Antibody variants against Corynebacterium ComFC

A helical glutamate, ringed by antibody side chains, was the most distinctive residue of this site on the Corynebacterium competence protein ComFC. All structures and binding effects here were computed, not measured.

Target sequence: MDRILITEAIRSREDFYGALGRLRSNAAGAPHNLDDLADFLREQHIQAIIAADFDLEQDDLSRISSVLEDQGVALVR

Starting antibody Fv: VH: QVQLVQSGAEVKKPGASVKVSCKAFGYTFTIFSIHWVRQAPGQGLEWVGWIIIYLDRTNYAQKFQGRVTMTRDTSISTAYMELSRLRSDDTAVYYCARFNARLNAFDIWGQGTMVTVSS VL: DIQMTQSPSSVSASVGDRVTIACRASESIFELLNWYQQRPGKAPQLLIYAASSLQSGVPSRFSGSGSGTDFTLTINSLQPEDFATYYCQQSRATPNTFGGGTKLEIK

Backbone model:
């Protein structure tokens, strides 16, 4: 199972996208939106994201969570 | 107050279809996914599928593929589950439940809809 | 699919007893394990999420513990209103499978 550990503070969708880009692949680049996030998760074969310092506003959380749920990616906080 | 209110009980014959509604009150409907869970008499809970309201995307348990359709109407904050080609072993209470991503749990459940399939 | 095994399937206990219900996942689900209470004729209600966090309004006599594959629900000082069936449920992966349930009967 492929897992990603994010230790940096995540307070926005942009923080989340940037963290994924820095930890996974410069060739694929960071996601820029929700569609990019979906493609990124699928192409990188991510199954779980462990986020140590994660606190999104409800709207951002709902959007990110919808994409994670659709792609079958667990978010562990 | 936050709640999910489902349509009333249905009695159907084998081969028919049923469509159960689930209306959301007291929260922004599009922010949460809706899951459907059923419970046959005297039995446990069985996950049927989900609809991600924001994306209008669905995922169904394998045993229901091809027989279930989940939809939503955001203008009236209502989710639907339609089950076709009904069999006697589809007799169950069907629940809708809100998935809360902050909890990773079903924090609000509808009251349930009894669907009885008998010849 | 992730299989959820719950034990015991039923238990009889007296008011004031301590009851422990076990739940085991067929693979690691981290702490993504929830407990629901279902009273006869009613919809399930969330008791515990994230293995050990109490939902708002749930009495403190309920507690949960565990991570990975092995989890427990504990009811300290059982009350008459605790007569119900209890389900564990994993939220790591779809289908979000439930345990088989534990029916708690009050003597």
């Amino acid at each position: 199972m492929d897992r990603i550990l994010i230790t940096e503070a995540i307070r926005s969708r942009e923080d989340f996208y940037g963290a994924l880009g820095r930890l996974r692949s410069n060739a694929a680049g960071a996601p820029h939106n929700l569609d990019d996030l979906a493609d990124f998760l699928r192409e990188q074969h991510i199954q779980a994201i462990i986020a140590a310092d994660f606190d999104l506003e409800q709207d951002d959380l709902s959007r990110i969570s919808s994409v994670l749920e659709d792609q079958g990616v667990a978010l562990v906080r | 107050q936050v709640q999910l209110v489902q349509s009333g009980a249905e009695v159907k014959k084998p081969g028919a279809s049923v469509k159960v509604s689930c209306k959301a009150f007291g929260y922004t409907f599009t922010i949460f996914s809706i899951h459907w869970v059923r419970q046959a008499p005297g039995q446990g809970l069985e996950w049927v599928g989900w609809i991600i309201i924001y994306l209008d995307r669905t995922n169904y348990a394998q045993k229901f593929q091809g027989r279930v359709t989940m939809t939503r109407d955001t203008s009236i904050s209502t989710a639907y589950m339609e089950l076709s080609r009904l069999r006697s072993d589809d007799t169950a209470v069907y629940y809708c439940a809100r998935f809360n991503a902050r909890l990773n749990a079903f924090d609000i459940w509808g009251q349930g809809t009894m669907v009885t399939v008998s010849s | 699919d992730i299989q959820m095994t719950q034990s015991p399937s039923s238990v009889s206990a007296s008011v004031g007893d301590r009851v422990t219900i076990a739940c085991r996942a067929s693979e690691s689900i981290f702490e993504l394990l929830n407990w629901y209470q279902q009273r006869p004729g009613k919809a399930p209600q969330l008791l515990i999420y994230a293995a050990s966090s109490l939902q708002s309004g749930v009495p403190s006599r309920f507690s949960g513990s565990g991570s990975g594959t092995d989890f427990t629900l504990t009811i300290n000082s059982l009350q008459p209103e605790d007569f119900a069936t209890y389900y564990c449920q994993q939220s790591r992966a779809t289908p979000n499978t439930f345990g088989g349930g534990t029916k708690l009967e009050i003597k």

HC and LC mark the binder's heavy and light chains, each numbered sequentially rather than by an antibody scheme. The glutamate, target Glu69, took hydrogen bonds from HC Ser33 and HC His35, while the light chain lay against target Met1 and nearby strands.

The first mutant changed HC Ser33, in CDR-H1, to Thr. With this swap, the binder was predicted to grip the target far worse, and it could not be placed reliably. Threonine keeps the hydroxyl, so its extra methyl may have crowded the approach to target Glu69. The start remained the running best.

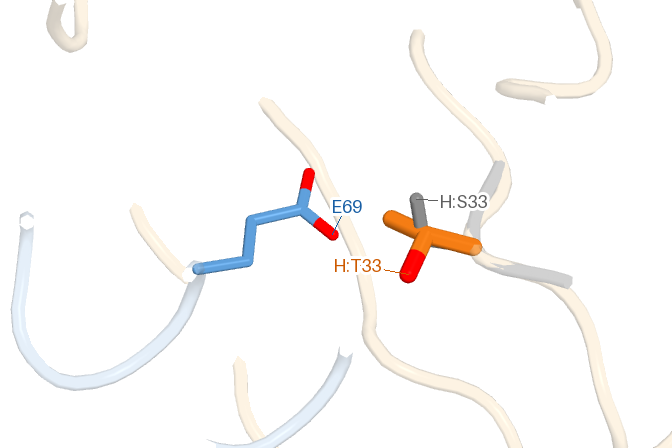
HC Ser33 to Thr beside target Glu69, laid onto the earlier pose, with the old side chain gray, the new one orange and the target blue. In every panel, a dashed line is a polar contact in that particular model; the description keeps to bonds found in a majority of the models.

LC Arg92 to Asp replaced a CDR-L3 residue that rested on target Met1. The swap produced much weaker predicted binding and left the pose uncertain. A short carboxylate was probably a poor neighbour for methionine, against which arginine could lay its long aliphatic stem.

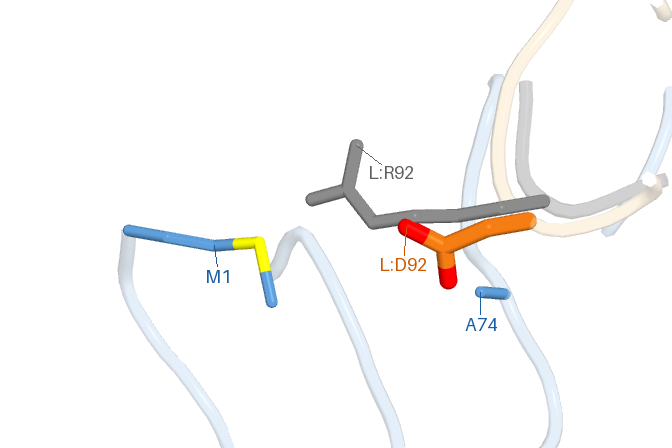
LC Arg92 to Asp, laid onto the earlier pose, with target Met1 and Ala74.

LC Arg92 to Phe altered the same contact with target Met1. The modelled hold was far tighter, and this mutant became the running best. The ring touched target Met1, Ala48 and Ala74, while LC Phe30 traded target Ala48 for Ile50. This nonpolar patch seemed to prefer a broad, uncharged cover.

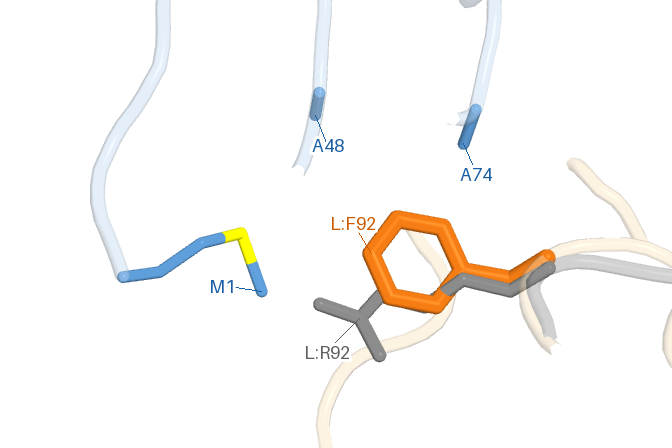
LC Arg92 to Phe, with target Met1, Ala48 and Ala74.

HC Ile52 to Lys changed a CDR-H2 residue seated against target Ser66, Glu69 and Asp70. This binder was expected to grip far worse than the running best, and no dependable pose emerged. Despite the nearby acids, a flexible, charged side chain apparently could not replace compact packing.

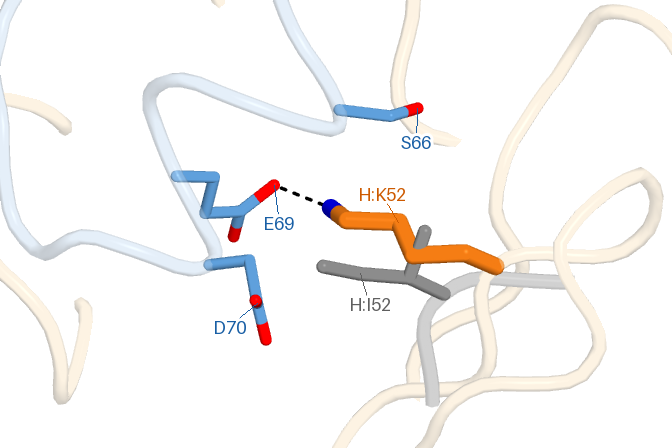
HC Ile52 to Lys, with target Ser66, Glu69 and Asp70.

HC Leu55, which leaned on target Ser66 and Asp70, was changed to Met. The result was essentially unaltered predicted binding, so leucine stayed. Methionine reached the same residues, as seemed reasonable for a similarly sized hydrophobic group.

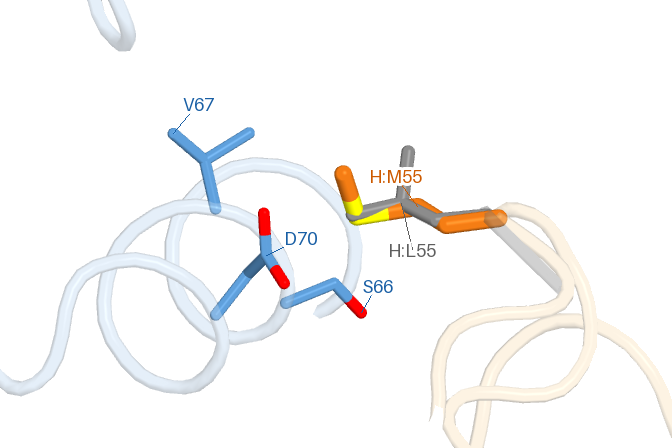
HC Leu55 to Met, with target Ser66, Val67 and Asp70.

HC Asn104 to Val replaced a CDR-H3 residue hydrogen-bonded to the backbone of target Leu75. The computed hold was far looser, with no trustworthy placement of the binder. Valine's side chain cannot form that bond, which was a likely cause.

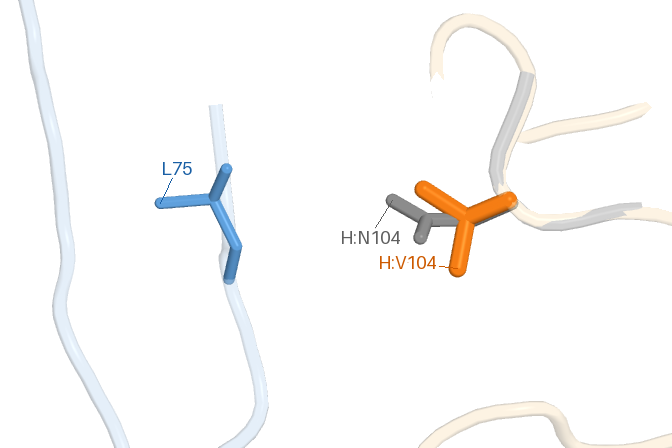
HC Asn104 to Val, laid onto the earlier pose, with target Leu75.

HC Leu55 to Tyr returned to the position over target Ser66 and Asp70. With tyrosine, the binder was predicted to grip worse. The ring kept target Ser66 but touched Val67 in place of Asp70, perhaps being too bulky to sit where leucine and methionine had.

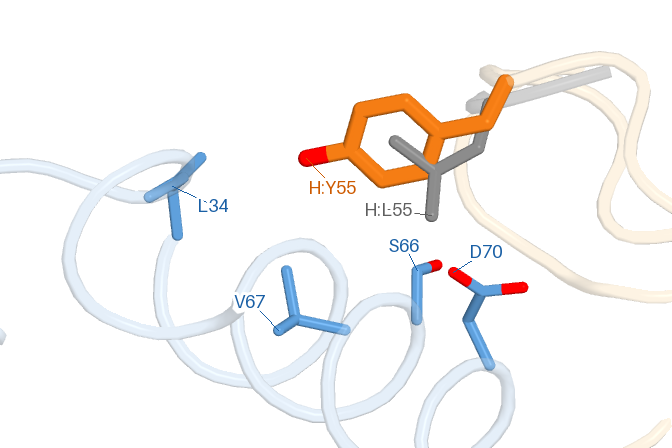
HC Leu55 to Tyr, with target Leu34, Ser66, Val67 and Asp70.

LC Phe92 to Tyr added a hydroxyl to the ring covering target Met1, Ala48 and Ala74. It produced weaker modelled binding, and phenylalanine stayed. Both the new ring and LC Phe30 lost target Met1, and HC Asn104 lost its bond to target Leu75. Accommodating the hydroxyl may have shifted the interface.

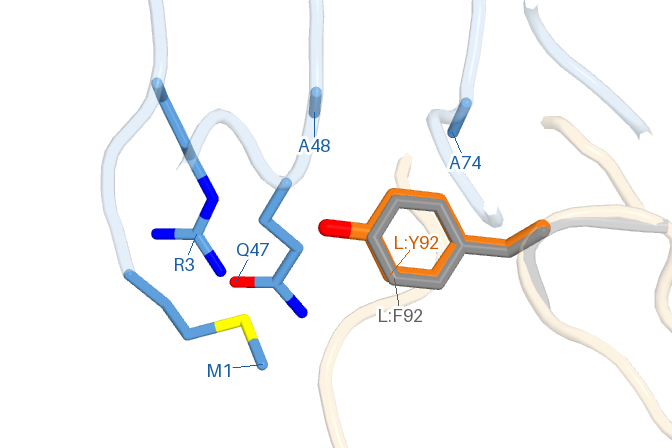
LC Phe92 to Tyr, with target Met1, Arg3, Gln47, Ala48 and Ala74.

HC Ile31 to Asp changed a CDR-H1 residue that touched target Ser62 and bonded to it through its own backbone. The predicted hold was tighter, and the swap joined LC Phe92 in the running best. Aspartate hydrogen-bonded to target Ser62 and formed a salt bridge with target Arg63, while HC Tyr54 gained contact with target Ser66. An acid plausibly suited this polar spot better than a hydrocarbon did.

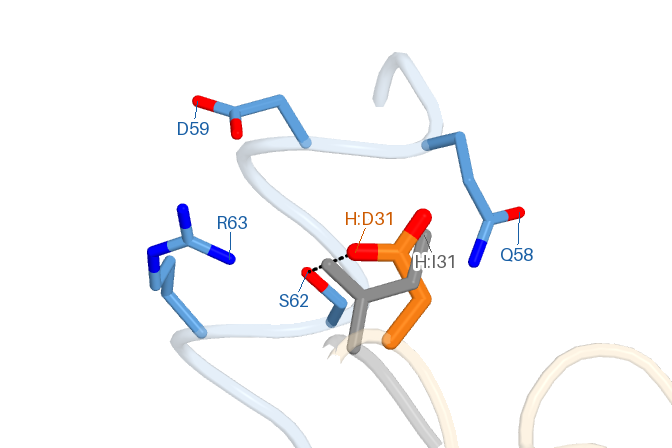
HC Ile31 to Asp, with target Gln58, Asp59, Ser62 and Arg63.

HC Ile52 to Leu moved the branch point of the side chain lying on target Ser66, Glu69 and Asp70. This binder was computed to grip worse. Leucine and HC Tyr54 both lost target Ser66, and HC Phe99 met target Glu69 in place of HC Trp50. Since the isomers share size and chemistry, shape appeared to matter.

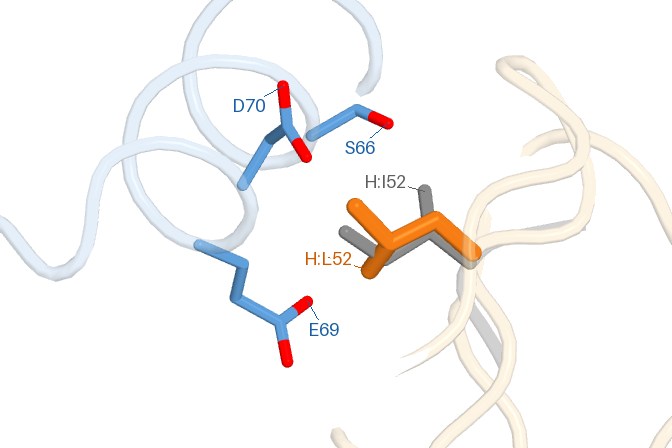
HC Ile52 to Leu, with target Ser66, Glu69 and Asp70.

HC Ala101 to Tyr enlarged a CDR-H3 residue that touched target Leu61 and made a backbone hydrogen bond to target Arg77. The swap produced tighter predicted binding and was carried forward. Tyrosine kept the backbone bond, lay along target Ser65, Ser66 and Glu69, and hydrogen-bonded to that glutamate, while HC Leu55 picked up target Val67. The gain probably came from covering the helix while offering its carboxylate a hydroxyl.

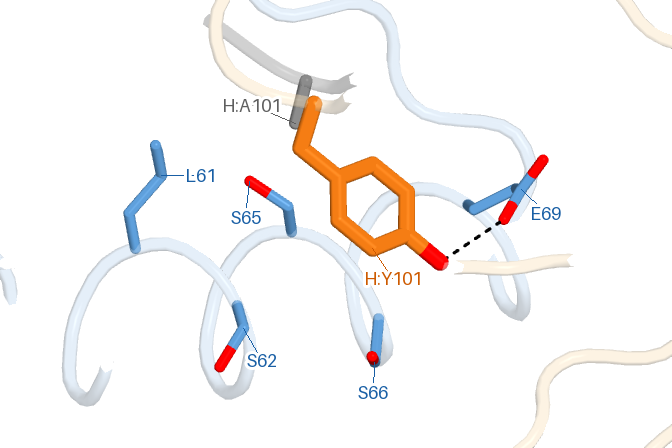
HC Ala101 to Tyr, with target Leu61, Ser62, Ser65, Ser66 and Glu69.

HC Tyr101 to Ile then put a branched hydrocarbon in place of that ring on the helix. The modelled hold was far looser, so tyrosine stayed. Isoleucine kept the backbone bond and touched target Leu61, Ser65 and Leu75, but missed Ser66 and Glu69, and HC Leu55 lost target Val67. Hydrophobic bulk alone seemed no substitute for tyrosine's reach and polar tip.

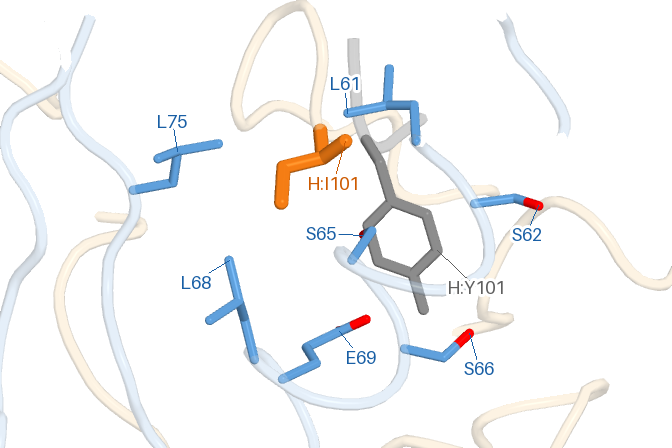
HC Tyr101 to Ile, with target Leu61, Ser65, Ser66, Glu69 and Leu75 among the residues drawn.

LC Phe92 to Tyr, over target Met1, Ala48 and Ala74, came up again, now alongside HC Asp31 and HC Tyr101. This binder was predicted to grip about as well as the running best, which kept phenylalanine. Tyrosine retained only target Ala74, and LC Phe30 again lost target Met1. The contacts did not explain why the swap was tolerated this time.

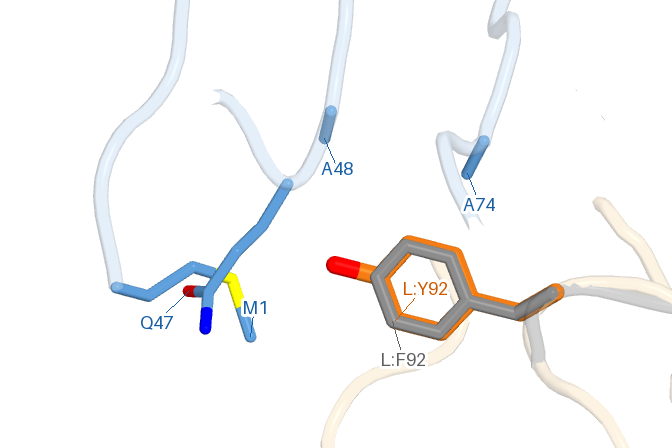
LC Phe92 to Tyr, with target Met1, Gln47, Ala48 and Ala74.

HC Thr30 to Tyr changed a CDR-H1 position with no persistent target contact. It left computed binding about unaltered and was not kept. Tyrosine found no lasting partner either, presumably because it lay outside the interface.

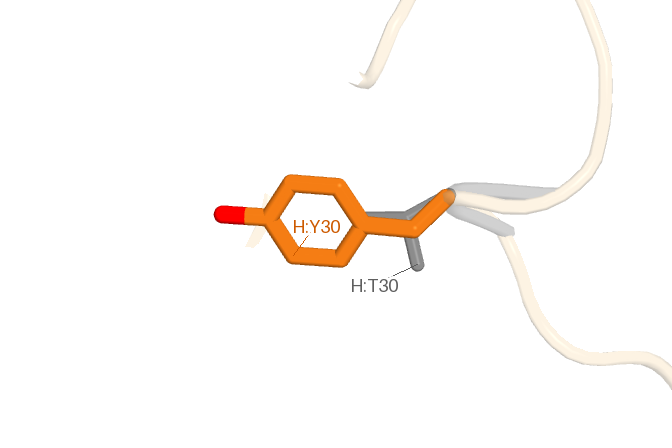
HC Thr30 to Tyr, with no target residue near enough to draw.

HC Trp50 to His shrank the CDR-H2 ring resting on target Glu69 and Asp70. The expected hold was neither tighter nor looser, and tryptophan stayed. Histidine touched and hydrogen-bonded to target Glu69 but gave up Asp70, and HC Tyr101 lost target Ser66. The new bond may have offset the lost packing.

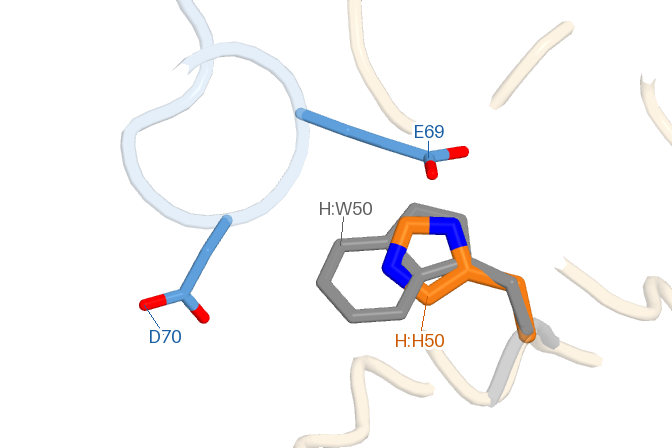
HC Trp50 to His, with target Glu69 and Asp70.

HC Phe32 to Met replaced a CDR-H1 residue that only grazed target Gln58. With methionine, the binder was predicted to grip about the same, and the running best stood. The new contact was just as glancing, so probably little depended on it.

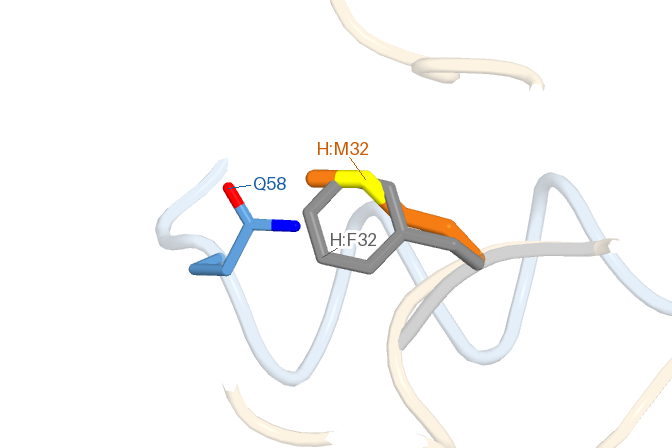
HC Phe32 to Met, with target Gln58.

The best design overall combined LC Arg92 to Phe, HC Ile31 to Asp and HC Ala101 to Tyr. It was predicted to bind far better than the start, with a confidently modelled interface.

Final sequence: VH: QVQLVQSGAEVKKPGASVKVSCKAFGYTFTDFSIHWVRQAPGQGLEWVGWIIIYLDRTNYAQKFQGRVTMTRDTSISTAYMELSRLRSDDTAVYYCARFNYRLNAFDIWGQGTMVTVSS VL: DIQMTQSPSSVSASVGDRVTIACRASESIFELLNWYQQRPGKAPQLLIYAASSLQSGVPSRFSGSGSGTDFTLTINSLQPEDFATYYCQQSFATPNTFGGGTKLEIK

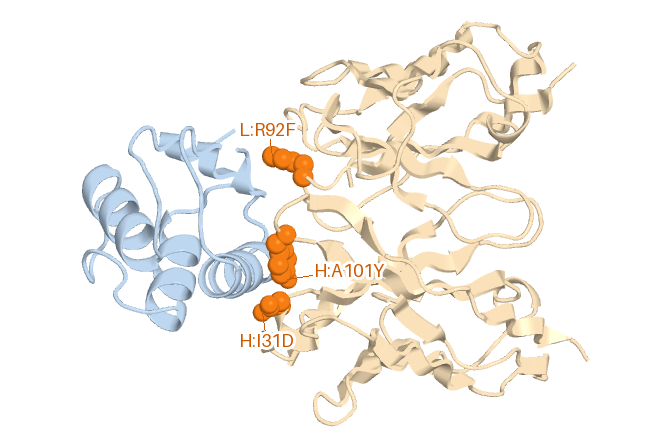
The whole final complex, with the target pale blue, the binder pale orange and side chains that differ from the start as orange spheres.

Taken together, the predictions favored a binder that surrounded target Glu69 with hydrogen-bond donors: a small serine at HC 33, histidine at HC 35 and a long-reaching tyrosine at HC 101. Along the same helix they favored isoleucine at HC 52, leucine or methionine at HC 55, and tryptophan or histidine at HC 50. Aspartate suited HC 31, beside target Ser62, although its salt bridge to target Arg63 did not persist in the final model. Asparagine was preferred to valine at HC 104, though its bond was likewise not among the final contacts. On the light chain, the nonpolar patch around target Met1 was best served by phenylalanine at LC 92, with tyrosine at most its equal.

HC Tyr54, HC Arg57, HC Arg102, LC Phe30 and LC Leu32 also carried the modelled interface but, like HC His35, were never varied. The predictions argued against added branching at HC 33, lysine or even leucine at HC 52, a bulky ring at HC 55, a branched hydrocarbon at HC 101 or HC 104, and charge at LC 92.